Researcher: A valine on one of the target's helices sits at the heart of this site, ringed by aromatic and aliphatic side chains from a nanobody. The target is an HPr family phosphocarrier protein from unclassified Oscillospiraceae, possibly just one domain of it.

Target sequence: MEMKIRLATVQDAAMFVTKMENIAGDADLKLGSRTVDAKSLIGVLQLGVGQETVLDIHSDQEGERMKDVLKAYIV

Starting nanobody: QVQLQESGGGLVQPGGSLRLSCAASGDFFSVSFVGWYRQAPGHQRELVAVKDNGPFVIYTESVKGRFTISRDNARKMVYLQMNSLKPEDTAVYYCNAVTVVRGRRAYDVSDYWGQGTQVTVSS

A model of the two together, with the target as the first chain:
């Protein structure tokens, strides 16, 4: 399941990673051709704070559950 | 637990330089990331630069090669050296500190902000 998100600050990125650490399975954050592990704070920060990115949660069940949890970041 | 105060803003001509300072008080040693953000009238606050206690550093694309963030833990200071200033750099600049602490289940994350310092690059 894919959704568009924007993490405006380092705090947003850190809180996002904390939430991602609690899902079952893999999740990726994508910007253009770049992909990072959505569970890696350093990876998420290097990708681009302030950029509109695509979050890919590999489990559709986990992705649906996370829509409300991630509502503040969805664009 | 951490208080931040910026200084060093002012009026400067295009092509000029400024150095912003951010004095921290409280438990600065536990701060994981320091950063500078800016906000121009009518715009959202945007990241300028972020640095950890080690080699990690990022800059927004528009300031790469012109701005340098640095951190002095002994003096509890964060700096932003701004060179080759442009009118587009005009904004209020905010110092930011983020503490990331491992809790029982997850990270406890706190952020702290200064009051801001105005930078104006006159055309």
């Amino acid at each position: 399941m894919e959704m568009k998100i924007r993490l405006a600050t380092v705090q947003d990125a850190a809180m996002f990673v904390t939430k991602m650490e609690n899902i079952a399975g893999d999740a990726d954050l994508k910007l253009g051709s770049r992909t990072v592990d959505a569970k890696s704070l350093i990876g998420v920060l290097q990708l681009g704070v302030g950029q509109e990115t695509v979050l890919d949660i590999h489990s559709d069940q986990e992705g649906e559950r996370m829509k409300d949890v991630l509502k503040a970041y969805i664009v | 637990q951490v208080q931040l105060q910026e200084s060093g803003g002012g009026l400067v001509q295009p092509g000029g330089s400024l150095r912003l300072s951010c004095a921290a008080s409280g438990d600065f040693f536990s701060v994981s990331f320091v950063g500078w953000y800016r906000q121009a009238p009518g715009h959202q606050r945007e990241l300028v630069a972020v640095k950890d206690n080690g080699p990690f550093v990022i800059y927004t694309e528009s300031v790469k090669g012109r701005f340098t963030i640095s951190r002095d833990n002994a003096r509890k200071m964060v700096y932003l050296q701004m060179n080759s200033l442009k009118p587009e750099d005009t904004a209020v600049y905010y110092c930011n500190a983020v503490t990331v602490v491992r809790g029982r289940r997850a990270y406890d994350v706190s952020d702290y902000w200064g009051q801001g310092t105005q930078v104006t690059v006159s055309s």

Modeller: That valine is the target's Val10, met by the binder's Phe33, Tyr37, Val50 and Val98. Numbering runs sequentially along each chain rather than following an antibody scheme. All structures and outcomes here come from computation, with no affinity measured.

Researcher: The starting design is our parent, the best so far. What happens with the binder mutations Phe56 to Asn, Tyr107 to Arg and Asp111 to Met?

Modeller: The modelled interface deteriorates sharply. In the parent, Phe56 in CDR2 covers the target's Ile42, Leu45 and Gln46, while in CDR3 Tyr107 meets Glu21 and Asp111 meets Gln11. The mutant cannot be placed reliably on the target, so its contacts are unknown and no single mutation can be blamed.

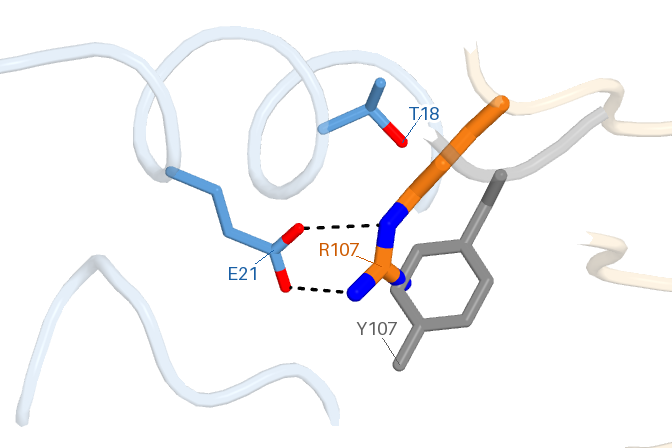
Tyr107 to Arg near the target's Thr18 and Glu21, with the old side chain gray, the new one orange and target residues blue. Each close-up shows one of several predicted models, with close polar atoms joined by dashes; only those that persist from model to model count as bonds in the text.

Researcher: What about Ala106 to Gly, in CDR3?

Modeller: It comes out ahead in the prediction and becomes the parent. The alanine only grazes the target's Thr18, and the glycine grazes Glu21 as well. Glycine allows more backbone conformations, which may help the loop settle against that helix.

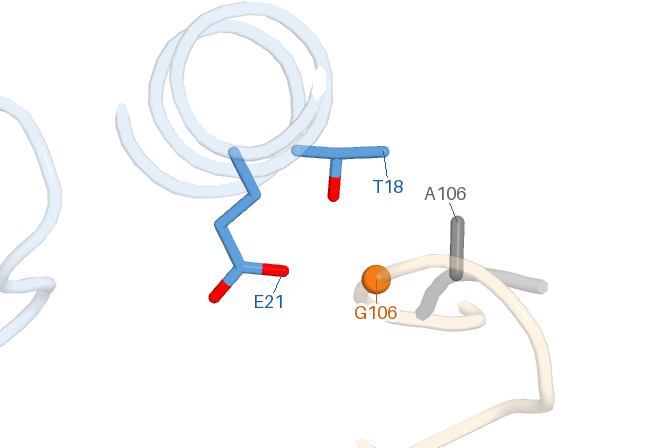
Ala106 to Gly beside the target's Thr18 and Glu21.

Researcher: And Ser110 to Tyr, further along the loop?

Modeller: The prediction is essentially unchanged, so the serine stays. Neither side chain keeps in contact with the target, and the added ring apparently has nothing there to cover.

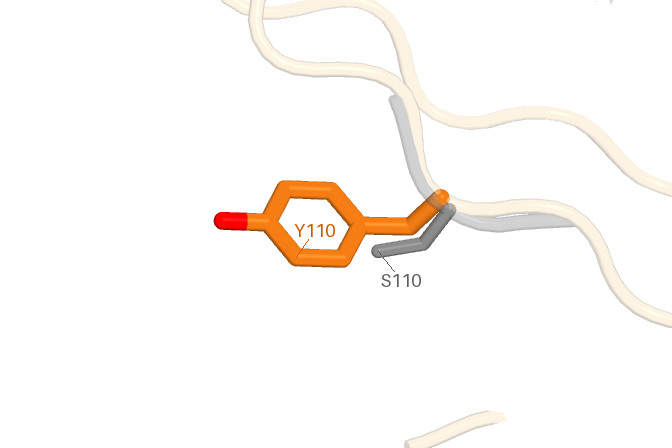
Ser110 to Tyr, with no target residue near enough to draw.

Researcher: How does Phe56 to Tyr fare?

Modeller: It falls behind the parent in the prediction. Tyrosine gains a hydrogen bond to the backbone of the target's Leu45 and still rests against Leu45 and Gln46, but loses Ile42. The polar bond probably does not repay the lost hydrophobic packing.

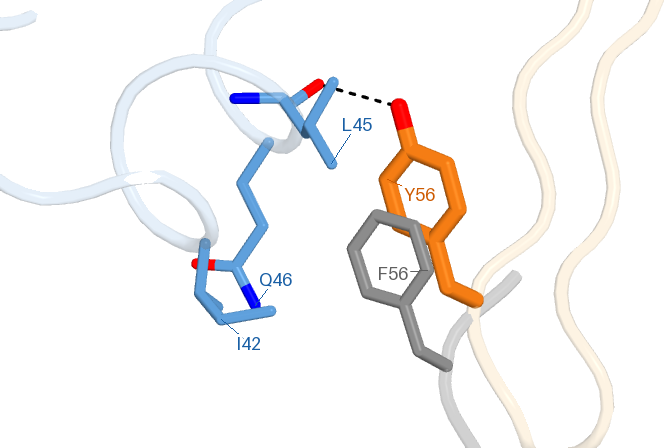
Phe56 to Tyr against the target's Ile42, Leu45 and Gln46.

Researcher: What does Tyr107 to His do?

Modeller: The modelled interface deteriorates. In the present parent, Tyr107 lies against the target's Val17 and Leu41, and its backbone hydrogen-bonds to Thr18. Histidine keeps that bond but loses the packing, perhaps because a smaller, more polar ring suits this nonpolar patch poorly.

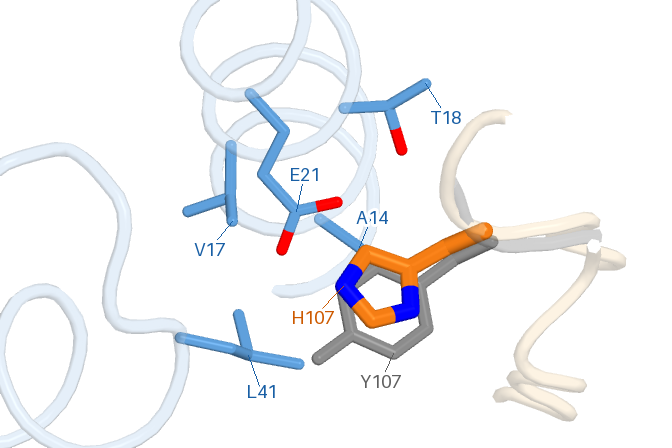
Tyr107 to His among the target's Ala14, Val17, Thr18, Glu21 and Leu41.

Researcher: And Tyr107 to Leu together with Asp111 to Ala?

Modeller: This pair comes out ahead in the prediction, and both mutations carry forward. Leu107 also keeps the Thr18 bond while giving up Val17 and Leu41, and Ala111 touches the target's Gln11 as the aspartate does. No new contact explains the gain. Removing a charge from the interface may help, but the two effects cannot be separated.

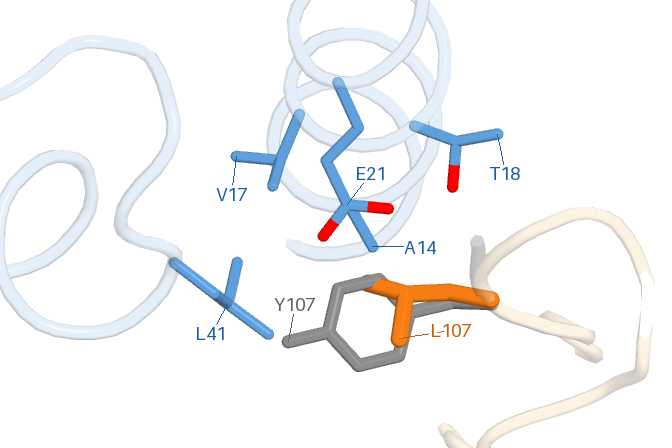
Tyr107 to Leu among the target's Ala14, Val17, Thr18, Glu21 and Leu41.

Researcher: Does Pro55 to Val, in CDR2, make a difference?

Modeller: The modelled interface holds about level, and the parent keeps its proline. Although it neighbours Phe56, this position has no lasting contact with the target in either form.

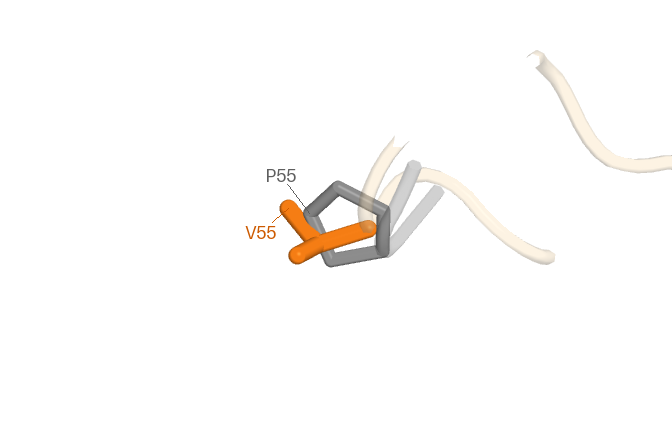
Pro55 to Val, with no target residue within drawing range.

Researcher: The next step combines Val100 to Leu, Gly103 to Arg and Leu107 to Tyr, all in CDR3. What happens?

Modeller: The modelled interface improves, making this the parent. Val100 only brushes the target's Ala14 and Leu41, whereas the longer leucine settles onto Ala14. Tyr107 regains Leu41 and keeps the Thr18 bond, while Arg103, like the glycine, has no lasting target contact.

Elsewhere, the binder's Arg105 now lies against Glu21 and Asn22 and its Val98 reaches Gln11, though its Phe33 loses Ile42. The loop seems to fit more closely as a whole, and the credit belongs to the combination.

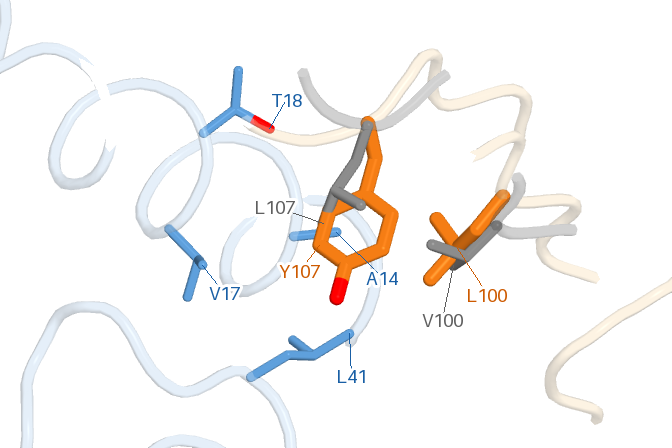
Leu107 to Tyr and Val100 to Leu near the target's Ala14, Val17, Thr18 and Leu41.

Researcher: What about Phe56 to His with Val98 to Met?

Modeller: That design comes out far behind in the prediction. His56 keeps the target's Ile42 but loses Leu45 and Gln46, while Met98 preserves the valine's contacts with Val10 and Gln11. The binder's Ile58 picks up Gln46, but its Leu100 leaves Ala14 and its Trp113 leaves Thr9. Poorer coverage at position 56 and crowding by methionine could both contribute.

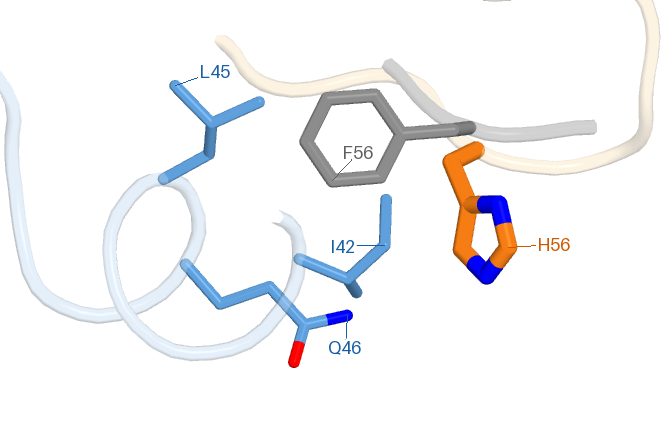
Phe56 to His beside the target's Ile42, Leu45 and Gln46.

Researcher: And Phe56 to Tyr, Arg105 to Ala and Tyr107 to Trp?

Modeller: The modelled interface deteriorates by a wide margin. Tyr56 again bonds to the backbone of the target's Leu45 and rests on that residue, but loses Ile42 and Gln46. Ala105 loses Asn22 and scarcely reaches Glu21. Trp107 keeps Thr18 and Leu41, although the binder's Phe33 slips off Leu41. Tyr56 is unfavourable alone in an earlier parent, so it probably accounts for part of this.

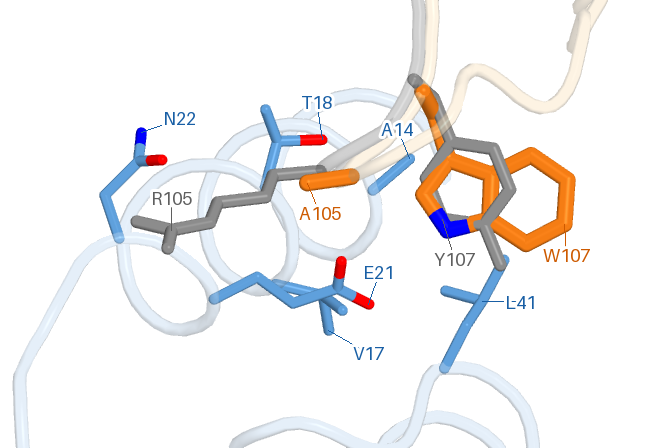
Tyr107 to Trp and Arg105 to Ala near the target's Ala14, Val17, Thr18, Glu21, Asn22 and Leu41.

Researcher: How about Phe33 to Val, in CDR1?

Modeller: The prediction puts it behind the parent. Phenylalanine spans the target's Val10, Leu41 and Leu45, bridging two helices, while valine reaches only Val10. The binder's Leu100 also loses Ala14. Hydrophobic character alone seems insufficient here without the reach of the ring.

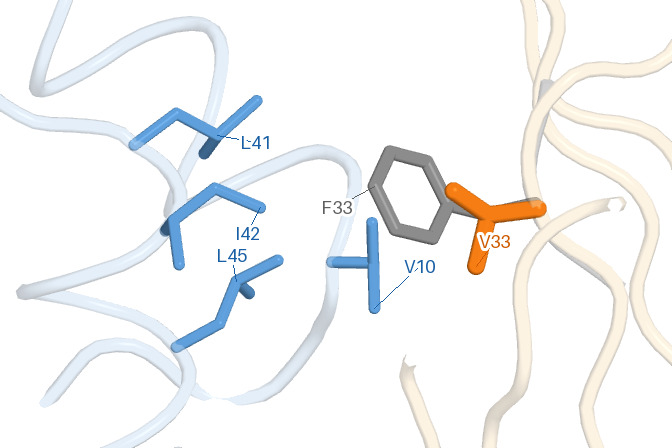
Phe33 to Val facing the target's Val10, Leu41, Ile42 and Leu45.

Researcher: What comes of Leu100 to Phe, Tyr107 to Ser and Val109 to Ile?

Modeller: Together they land well behind in the prediction. Phe100 still meets the target's Ala14, but Ser107 loses Leu41 and the Thr18 bond, and Ile109 keeps Ala14 and Met15 while losing Gln11. The binder's Val98 also leaves Gln11, and its Arg105 leaves Glu21 and Asn22. This suggests a general loosening of CDR3 that cannot be pinned on one mutation.

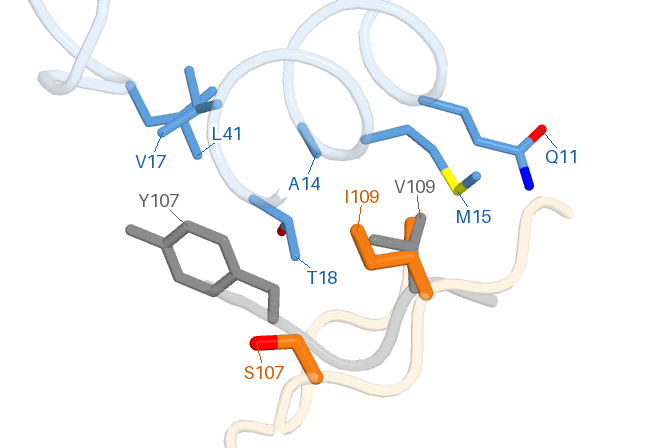
Val109 to Ile and Tyr107 to Ser near the target's Gln11, Ala14, Met15, Val17, Thr18 and Leu41.

Researcher: And Ile58 to Val with Tyr107 to Met?

Modeller: The modelled interface deteriorates. In CDR2, Val58 trades a faint touch on the target's Leu45 for packing against Gln46, and the binder's Phe33 regains Ile42. But Met107 only skims Ala14 and Thr18, losing the hydrogen bond and Leu41. The binder's Val98, Leu100 and Arg105 lose Gln11, Ala14 and Glu21 respectively, so the CDR3 losses seem to outweigh the gains.

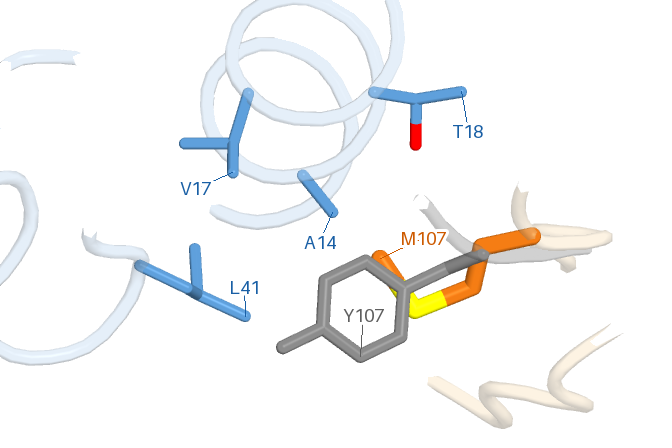
Tyr107 to Met near the target's Ala14, Val17, Thr18 and Leu41.

Researcher: What does Val109 to Leu do alone?

Modeller: It comes out behind in the prediction. Both side chains contact the target's Gln11, Ala14 and Met15, but the binder's Phe33 loses Leu41 and its Leu100 loses Ala14. A larger side chain here may prop neighbouring residues away from the surface.

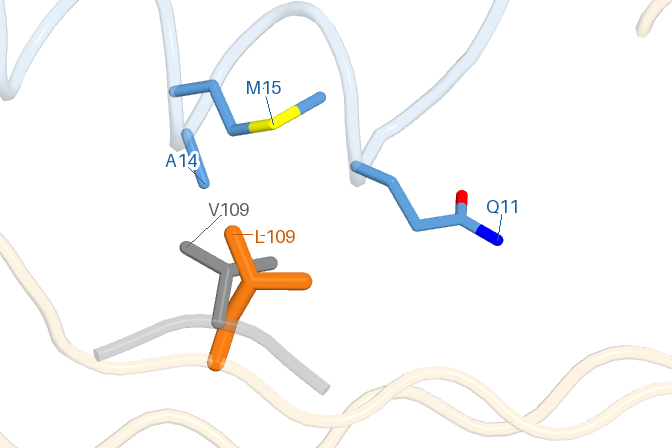
Val109 to Leu against the target's Gln11, Ala14 and Met15.

Researcher: And Gly106 to Asp?

Modeller: The modelled interface deteriorates greatly. In this parent, the glycine's backbone hydrogen-bonds to the target's Glu21, whereas aspartate loses that bond and just grazes Thr18. The binder's Arg105 leaves Glu21, its Leu100 leaves Ala14 and its Val98 leaves Gln11. Since alanine also trails glycine, any side chain may hinder this stretch of loop, and a negative charge near Glu21 probably adds repulsion.

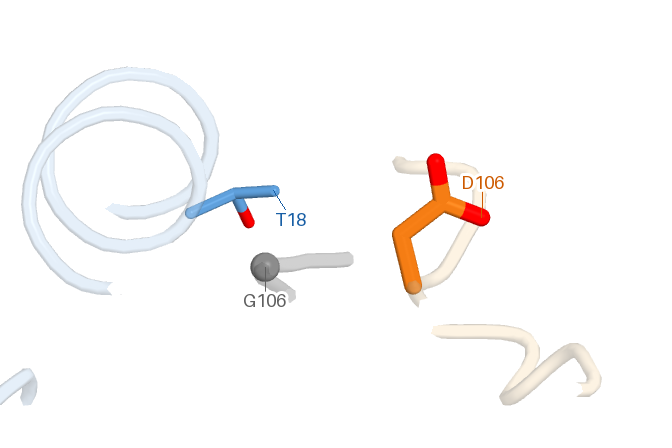
Gly106 to Asp near the target's Thr18, with the old binder laid onto the new pose.

Researcher: What about Arg103 to Asn?

Modeller: The parent stays ahead in the prediction. Neither residue holds a target contact, yet the binder's Arg105 loses Glu21 and Asn22, and its Gly106 loses the bond to Glu21. The effect looks indirect, perhaps through loop shape or positive charge near the glutamate.

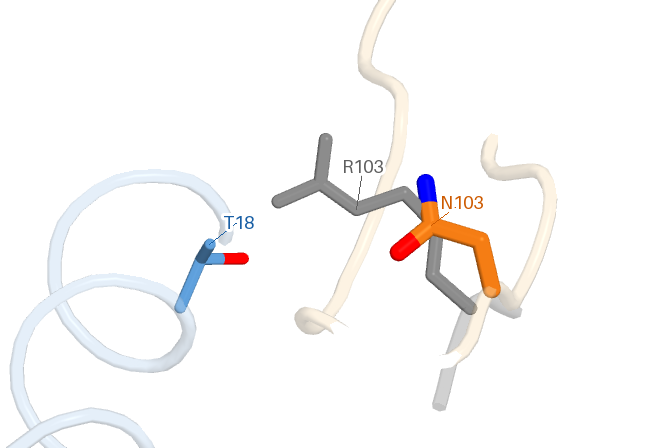
Arg103 to Asn near the target's Thr18.

Researcher: Which design is best overall?

Modeller: The one carrying Val100 to Leu, Gly103 to Arg, Ala106 to Gly and Asp111 to Ala, with Tyr107 restored. It comes out far ahead of the start in the prediction, with a confidently modelled interface.

Its sequence is: QVQLQESGGGLVQPGGSLRLSCAASGDFFSVSFVGWYRQAPGHQRELVAVKDNGPFVIYTESVKGRFTISRDNARKMVYLQMNSLKPEDTAVYYCNAVTLVRRRRGYDVSAYWGQGTQVTVSS

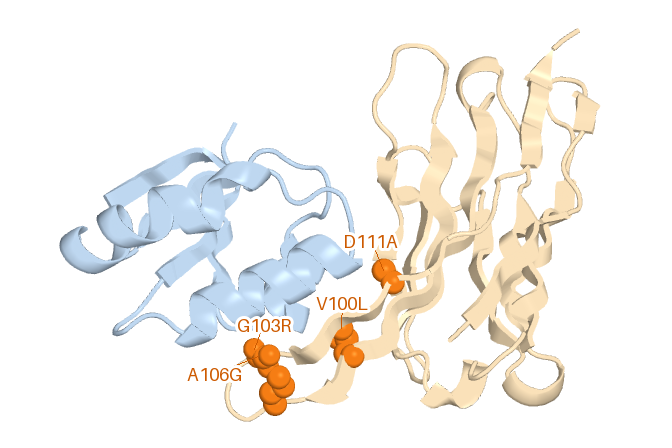
The whole final complex, with the target pale blue, the binder pale orange and the side chains that differ from the start as orange spheres.

Researcher: So what does this target want from a binder?

Modeller: The predictions favor phenylalanine at binder positions 33 and 56, covering the target's Val10, Leu41, Ile42, Leu45 and Gln46. Along the helix from Gln11 to Met15, they favor a compact Val109, with Val98, Leu100 and Ala111 as aliphatic partners, though those three are only changed in combination.

Around the target's Thr18 and Glu21, they favor a flexible, positively charged loop. The binder's Gly106 and Tyr107 supply backbone hydrogen bonds, Arg102 forms a salt bridge with Glu21, Arg105 lies alongside, and Arg103 seems to help indirectly. Position 107 also accepts leucine when paired with Ala111.

The framework contributes too, though it is never varied. Its Tyr37 and Trp113 meet the target's Thr9, Tyr37 bonds to the Val10 backbone, Gln44 bonds to Arg6, and Leu47 covers Val49.

On the binder, the predictions argue against shrinking position 33, adding polarity at 56, placing an acid at 106 or histidine at 107, and enlarging 109. The substitutions at 55 and 110, which lie clear of the target, bring no predicted gain.